The target is a polyketide cyclase.

Target sequence: MTNDRTLSLSTVSATINAPIEKVDIADWLFHIPDAEYQRCSHAHIAAGTTTTDDGRPMSINVEMIGDAFVVQHYIGEVRQSDFCRMVSISDSISPTGRNKLQVVWELRVRKVDDQTCEFTNHIHSSAIDQTLAFLAEHGIPFEQARASRQQASHAHNQEETPKFAKSIERRALGIPTGLTNGEKQ

Starting binder sequence: MEELKKEFIKHFKSKGVEEELIKKAWDDVILPTGIHLFKSKFSNAKEILFTIGRAYIKFILSQ

Predicted complex (target, then binder):
Amino acid sequence: MTNDRTLSLSTVSATINAPIEKVDIADWLFHIPDAEYQRCSHAHIAAGTTTTDDGRPMSINVEMIGDAFVVQHYIGEVRQSDFCRMVSISDSISPTGRNKLQVVWELRVRKVDDQTCEFTNHIHSSAIDQTLAFLAEHGIPFEQARASRQQASHAHNQEETPKFAKSIERRALGIPTGLTNGEKQ
Amino acid sequence: MEELKKEFIKHFKSKGVEEELIKKAWDDVILPTGIHLFKSKFSNAKEILFTIGRAYIKFILSQ
């Protein structure tokens, strides 16, 4: 059940053609090269990894979601080969102005057979107090913000998830990637 | 971060970008992101921040 602050909730799945034993979601997420991230969606701008002061991995993902320039600061709360949960207090900049929201990003893989897995990309964005203040300041009804964010988030998830699945598959199978724009293997 | 800010401003000024827009990009996205990336242990933080800066400046100019 979503709560009163849910702005978007999107779940999309795609196939990974690799044995589950070779798939490591956490390794992929926190080591994906910037160029590979950019190849996974026309909306992906940049990706980098770092650590928090207490040693948890952080993935910074910069992307367009609808008309918003979004900087995600994903802290890896769960980091397993078959499941990752990342939580961000994200910056979202649109023509209306600068906003903040919480995004929970969950990536999961389950076995389908000896050679294939199902990859699931789940994204839940929620208003925090600063989000609500922004909406009130600009006279934007919450339900309007929810509908707009839902449409943009789900469309983005539909585009990126098959591309993420292929990227994970390539890494699981040892196929080289990581070229930047303008470089070839 | 103060040395990075100087390099960021110098770089985009050399590309003909108005200084006020460069400072806006710094405040809006580069500083908040760079605090995490620059203190990080990854080797390409500056390259990533400049990529973000180029994209953000383009985004603002398209508004």

However plausible they seem, all the structures and binding effects described here are computed, not measured.

## Mutant 1: V29Y+H36I

In the binder's second helix, V29 packs against target F69, while H36 lies on target M58 and I60 and makes a backbone hydrogen bond to T50. The mutant ranks far lower than its parent, the starting design, and is set aside. It has no reliable pose, so crowding by tyrosine and loss of the polar histidine remain untested explanations.

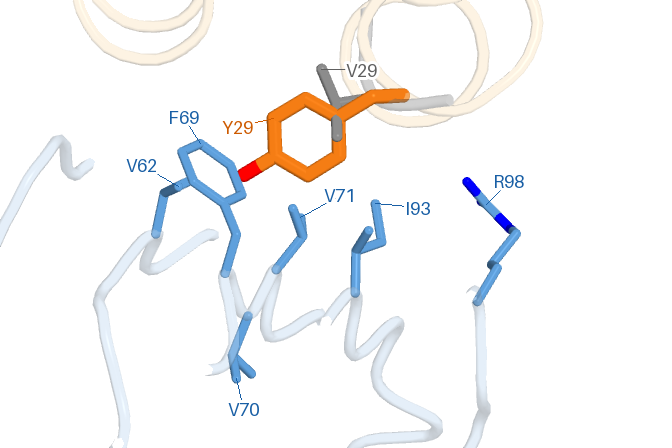
V29Y is laid onto the parent's pose near target V62, F69, V71 and I93, with the old side chain gray, the new one orange and target residues blue. Here and below, any dashes link polar atoms that lie close in one sampled model; the discussion ignores those that don't recur across predictions.

## Mutant 2: F59I+Q63N

Binder F59, in the third helix, rests on target M64, F69 and I93, and the terminal Q63 grazes target P95. Predicted binding is much weaker, and the parent stays. N63 now packs on P95, but I59 loses I93, suggesting that an aromatic ring spans this hydrophobic patch better.

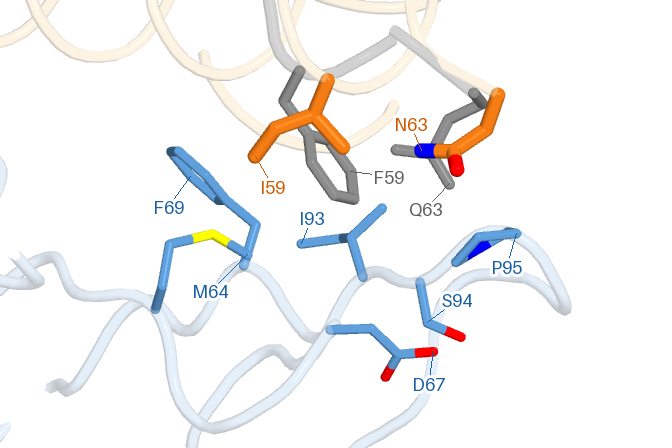
F59I+Q63N is shown with target M64, F69, I93 and P95.

## Mutant 3: T33R+F42Y

T33, in the binder's second helix, packs on target I60, and F42, in the following loop, brushes target T49. This pair ranks far lower and is dropped. R33 reaches target V71, hydrogen bonds to H73 and forms a salt bridge with D91, while Y42 only skims T49 and T51. The pose shifts and binder H36 leaves target M58, so the long arginine may gain its partners at the expense of the overall fit.

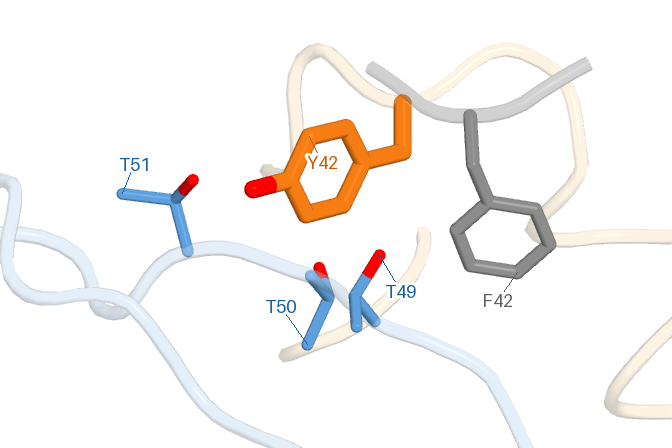
F42Y is shown beside target T49, T50 and T51.

## Mutant 4: L37V+I52Y

Binder L37, in the second helix, covers target G48 and I60, and I52, in the third, sits against target A46, V62 and F69. The mutant is predicted to bind far more weakly and is discarded. No dependable pose emerges. Valine may be too short, tyrosine too bulky, or both.

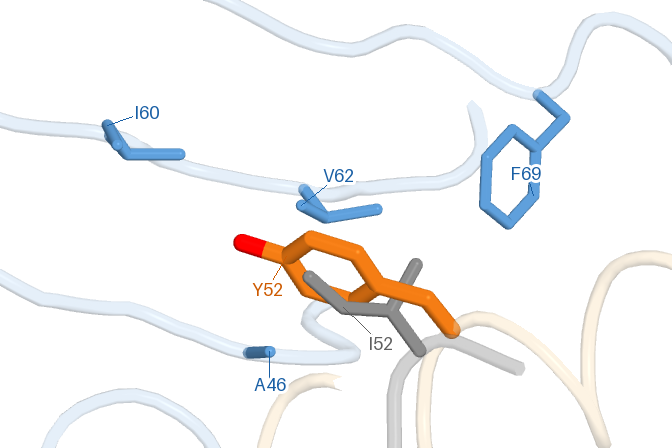
I52Y is shown among target A46, I60, V62 and F69.

## Mutant 5: S40N

The binder's loop residue S40 packs on target T50 and hydrogen bonds to it. The change is expected to hurt, so serine stays. N40 hydrogen bonds to both T50 and T51, but no longer packs on T50, and binder A55 loses target F69. The smaller serine probably allows a closer fit.

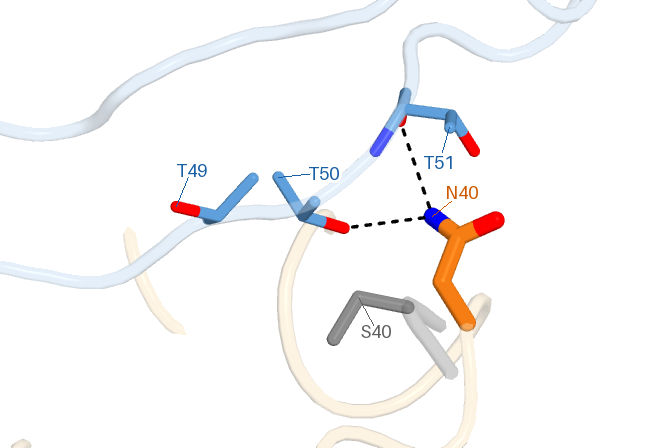
S40N is shown with target T49, T50 and T51.

## Mutant 6: K15E+K58N

These lysines, in the binder's first and third helices, have no steady contact with the target. The ranking is essentially unchanged, and the parent is retained. Neither replacement engages the target either, which probably explains why altering the charge matters so little.

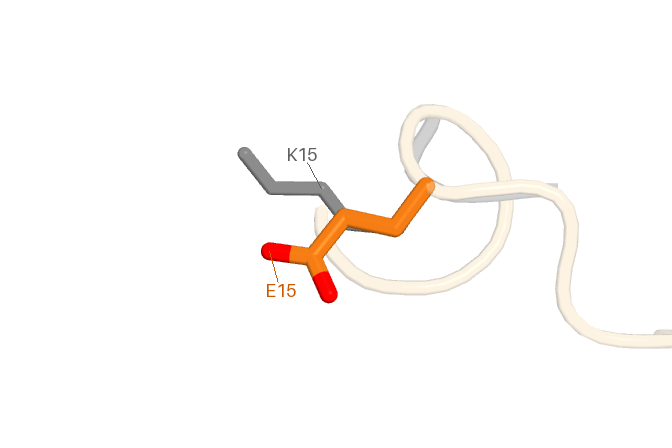
K15E is shown with no target residue close enough to draw.

## Mutant 7: P32D+A55D

P32, within the binder's second helix, lightly touches target H73 and R98, while A55, in the third, packs on target I45 and F69. The mutant ranks higher and becomes the parent.

D55 keeps only I45, and D32 lies near the like-charged target D91, so neither explains the gain by its own contacts. Elsewhere, binder V29 gains target V71 and T33 hydrogen bonds to target H73, although D28 loses its backbone bond to target R98. Removing proline may let the helix settle better, but the two changes are not tested separately.

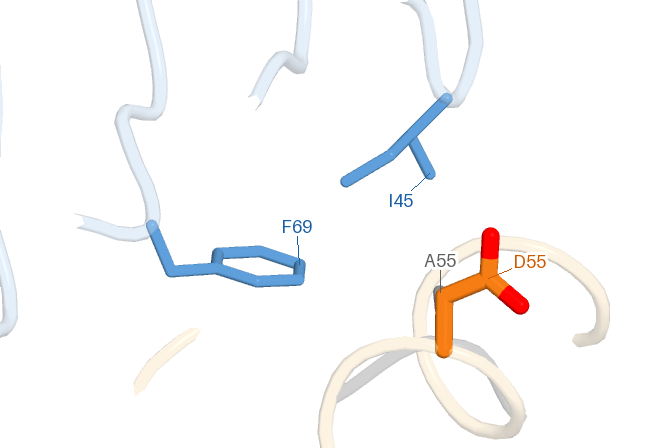
A55D is shown beside target I45 and F69.

## Mutant 8: D28E+F42L

In the new parent, D28 of the second helix only grazes target I93 and R98, and the loop residue F42 packs on target G48 and T49. Predicted binding is stronger, and both changes are carried forward.

E28 restores the backbone hydrogen bond to R98, and L42 fits against target G48, N181 and E183. Binder L37 also gains target G48 and N44 gains target N181, though V29 and K39 lose some packing. Leucine may seat the loop better and glutamate may favor the helix, but their shares are unknown.

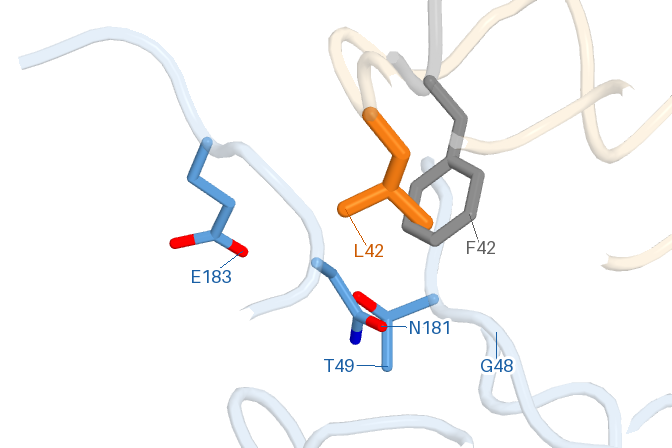
F42L is shown with target G48, T49, N181 and E183.

## Mutant 9: L37F+F59L

Binder L37 lies on target G48 and I60, and F59 on target M64, F69, I93 and S94. Exchanging their side chains is expected to hurt greatly, and the parent stands. No trustworthy pose is found. As the composition is unchanged, these sites appear to need particular shapes as well as hydrophobicity.

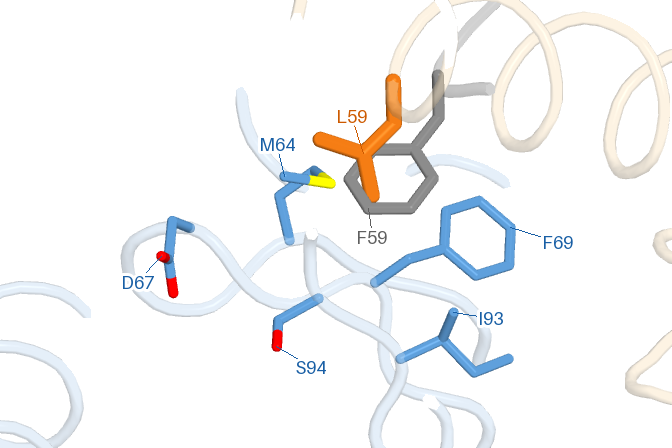
F59L is shown with target M64, F69, I93 and S94.

## Mutant 10: E28I+K41R

Binder E28 makes its backbone hydrogen bond to target R98, while the loop residue K41 barely reaches target G182 and K184. The mutant ranks lower and is not kept. I28 packs on target I93 instead, and R41 hydrogen bonds to target T51 and forms a salt bridge with D53. The pose moves, costing binder H36 its contacts with target T50 and M58, a loss that may outweigh the new interactions.

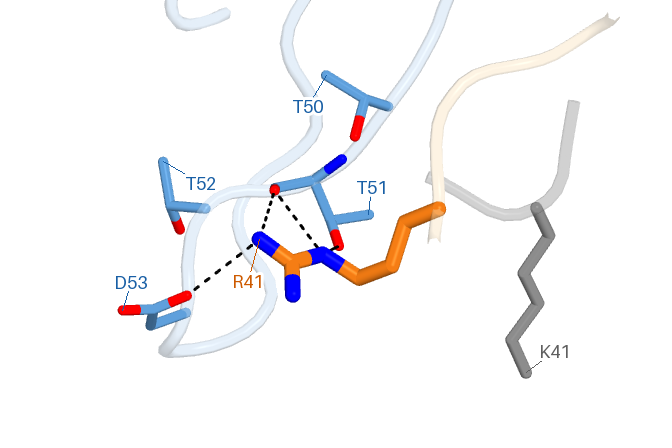
K41R is shown near target T50, T51 and D53, with the parent laid onto the new pose.

## Mutant 11: F38L

F38, in the binder's second helix, makes no lasting target contact. Predicted binding stays about level, so the parent is kept. L38 is equally uninvolved, and the lapse of binder contacts from S40 to target T50 and from N44 to target N181 seems to cost little here.

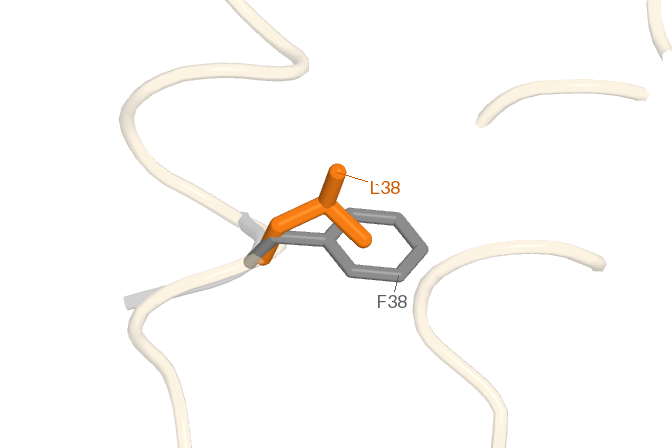
F38L is shown with no target residue within drawing range.

## Mutant 12: E28D+I48V

Binder E28 has its backbone bond to target R98, and I48, early in the third helix, packs on target D34. With both shortened, the mutant ranks far lower and is abandoned. D28 preserves the bond, but V48 only brushes target D34, A46 and A47. Binder L42 also loses target G48, and N44 loses N181. This points toward lost packing around position 48, though a cost from D28 cannot be excluded.

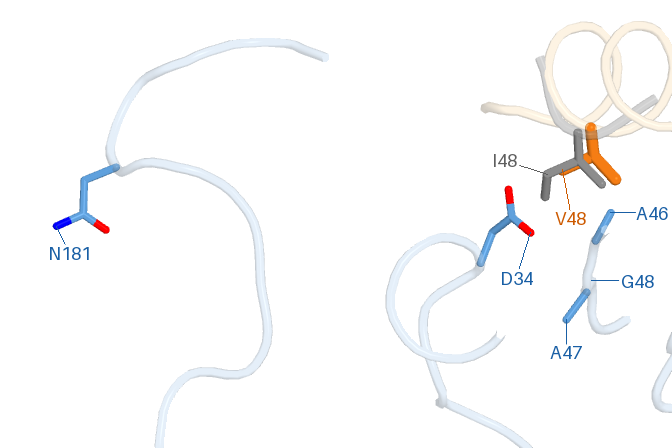
I48V is shown near target D34, A46, A47 and G48.

## Mutant 13: H36K

Binder H36 now packs on target M58 and H73, and its backbone hydrogen bonds to target T50. The mutant is predicted to bind more tightly and takes over as parent.

K36 keeps the T50 bond, packs on I60 and H73, and adds a hydrogen bond to H73. Binder S40 shifts its hydrogen bonding from target T50 to the backbone of T49. Lysine probably suits this site because its flexible carbon chain can lie on a hydrophobic surface while its amine reaches a polar partner.

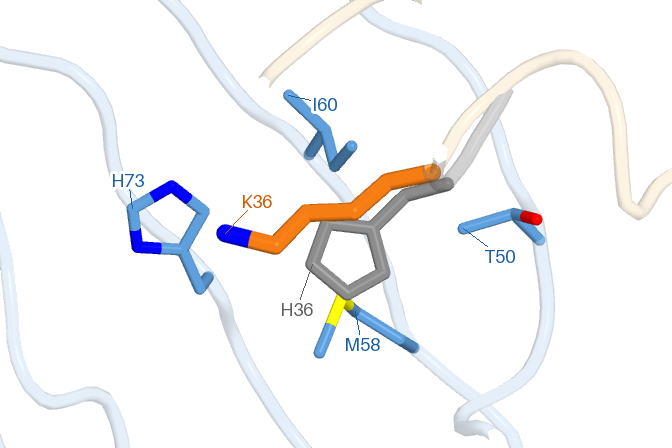
H36K is shown with target T50, M58, I60 and H73.

## Mutant 14: L37Q+Q63E

Binder L37 packs on target G48 and I60, and Q63 on target P95. Predicted binding is far weaker, and neither change is adopted. Q37 has no steady contact, and E63 only skims target S94 and P95. The pose shifts, separating binder T33 from target I60 and K36 from T50. A polar amide is probably a poor substitute for leucine here, although the added terminal charge may contribute.

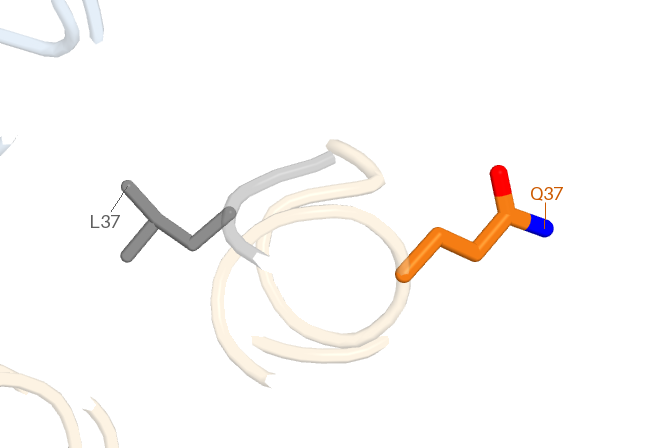
L37Q is shown with the parent laid onto the new pose and no target residue near enough to draw.

## Mutant 15: L37W+N44T

Binder L37 again starts on target G48 and I60, while the loop residue N44 packs on target N181 and hydrogen bonds to it. The mutant ranks far below the parent, which stays. W37 keeps leucine's partners and adds target A47 and a hydrogen bond to the G48 backbone. However, T44 merely grazes target G182, and binder K36 loses target H73. The bulky indole may disturb K36, and the lost N181 contact may add to the cost.

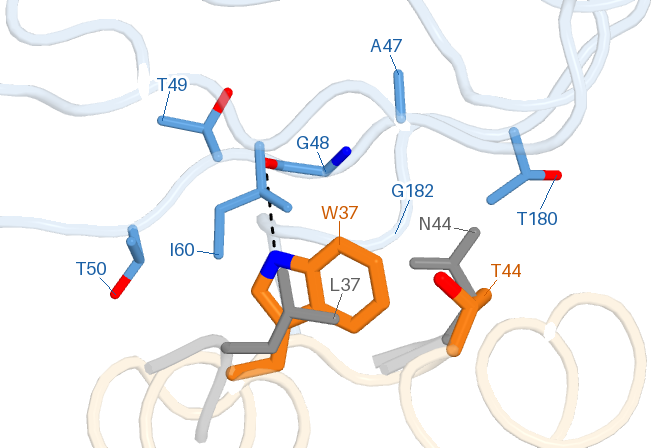
L37W+N44T is shown with target A47, G48, I60 and G182.

## The resulting binder

The best design is mutant 13, which carries D28E+P32D+H36K+F42L+A55D. It ranks far higher than the start, and its interface is predicted with confidence.

Final binder sequence: MEELKKEFIKHFKSKGVEEELIKKAWDEVILDTGIKLFKSKLSNAKEILFTIGRDYIKFILSQ

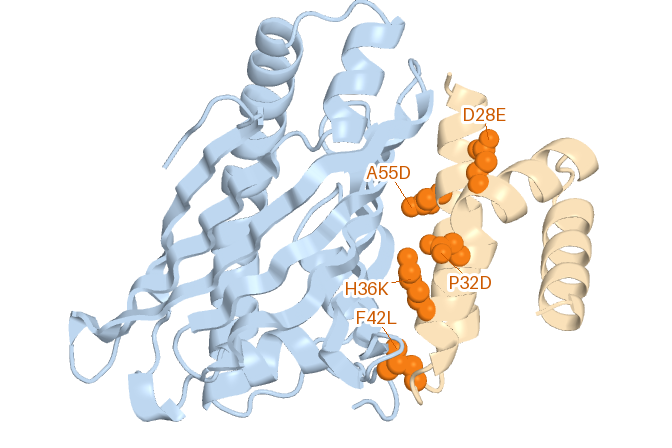
The final complex is shown with the target pale blue, the binder pale orange and the changed side chains as orange spheres.

The predictions favor a hydrophobic core of closely matched shapes: binder L37 on target G48 and I60, I52 on target A46, V62 and F69, and the aromatic Y56 and F59 on target F69 and I93. Binder I48 extends the packing to target D34. Every mutant altering L37, I48, I52 or F59 ranks far lower, although each carries a second change.

Around this core, the clearest preferences are a long, flexible lysine at binder position 36, reaching target H73, and a small serine at 40, against target T50. With less certainty, the predictions favor a compact threonine at 33, leucine at 42 and asparagine at 44 near target N181, and the acidic E28, D32 and D55, each introduced as part of a pair. Binder positions 15, 38 and 58 tolerate the replacements tried. They argue against resizing the core side chains, making them polar, or adding hydrogen bonds and salt bridges that displace existing packing.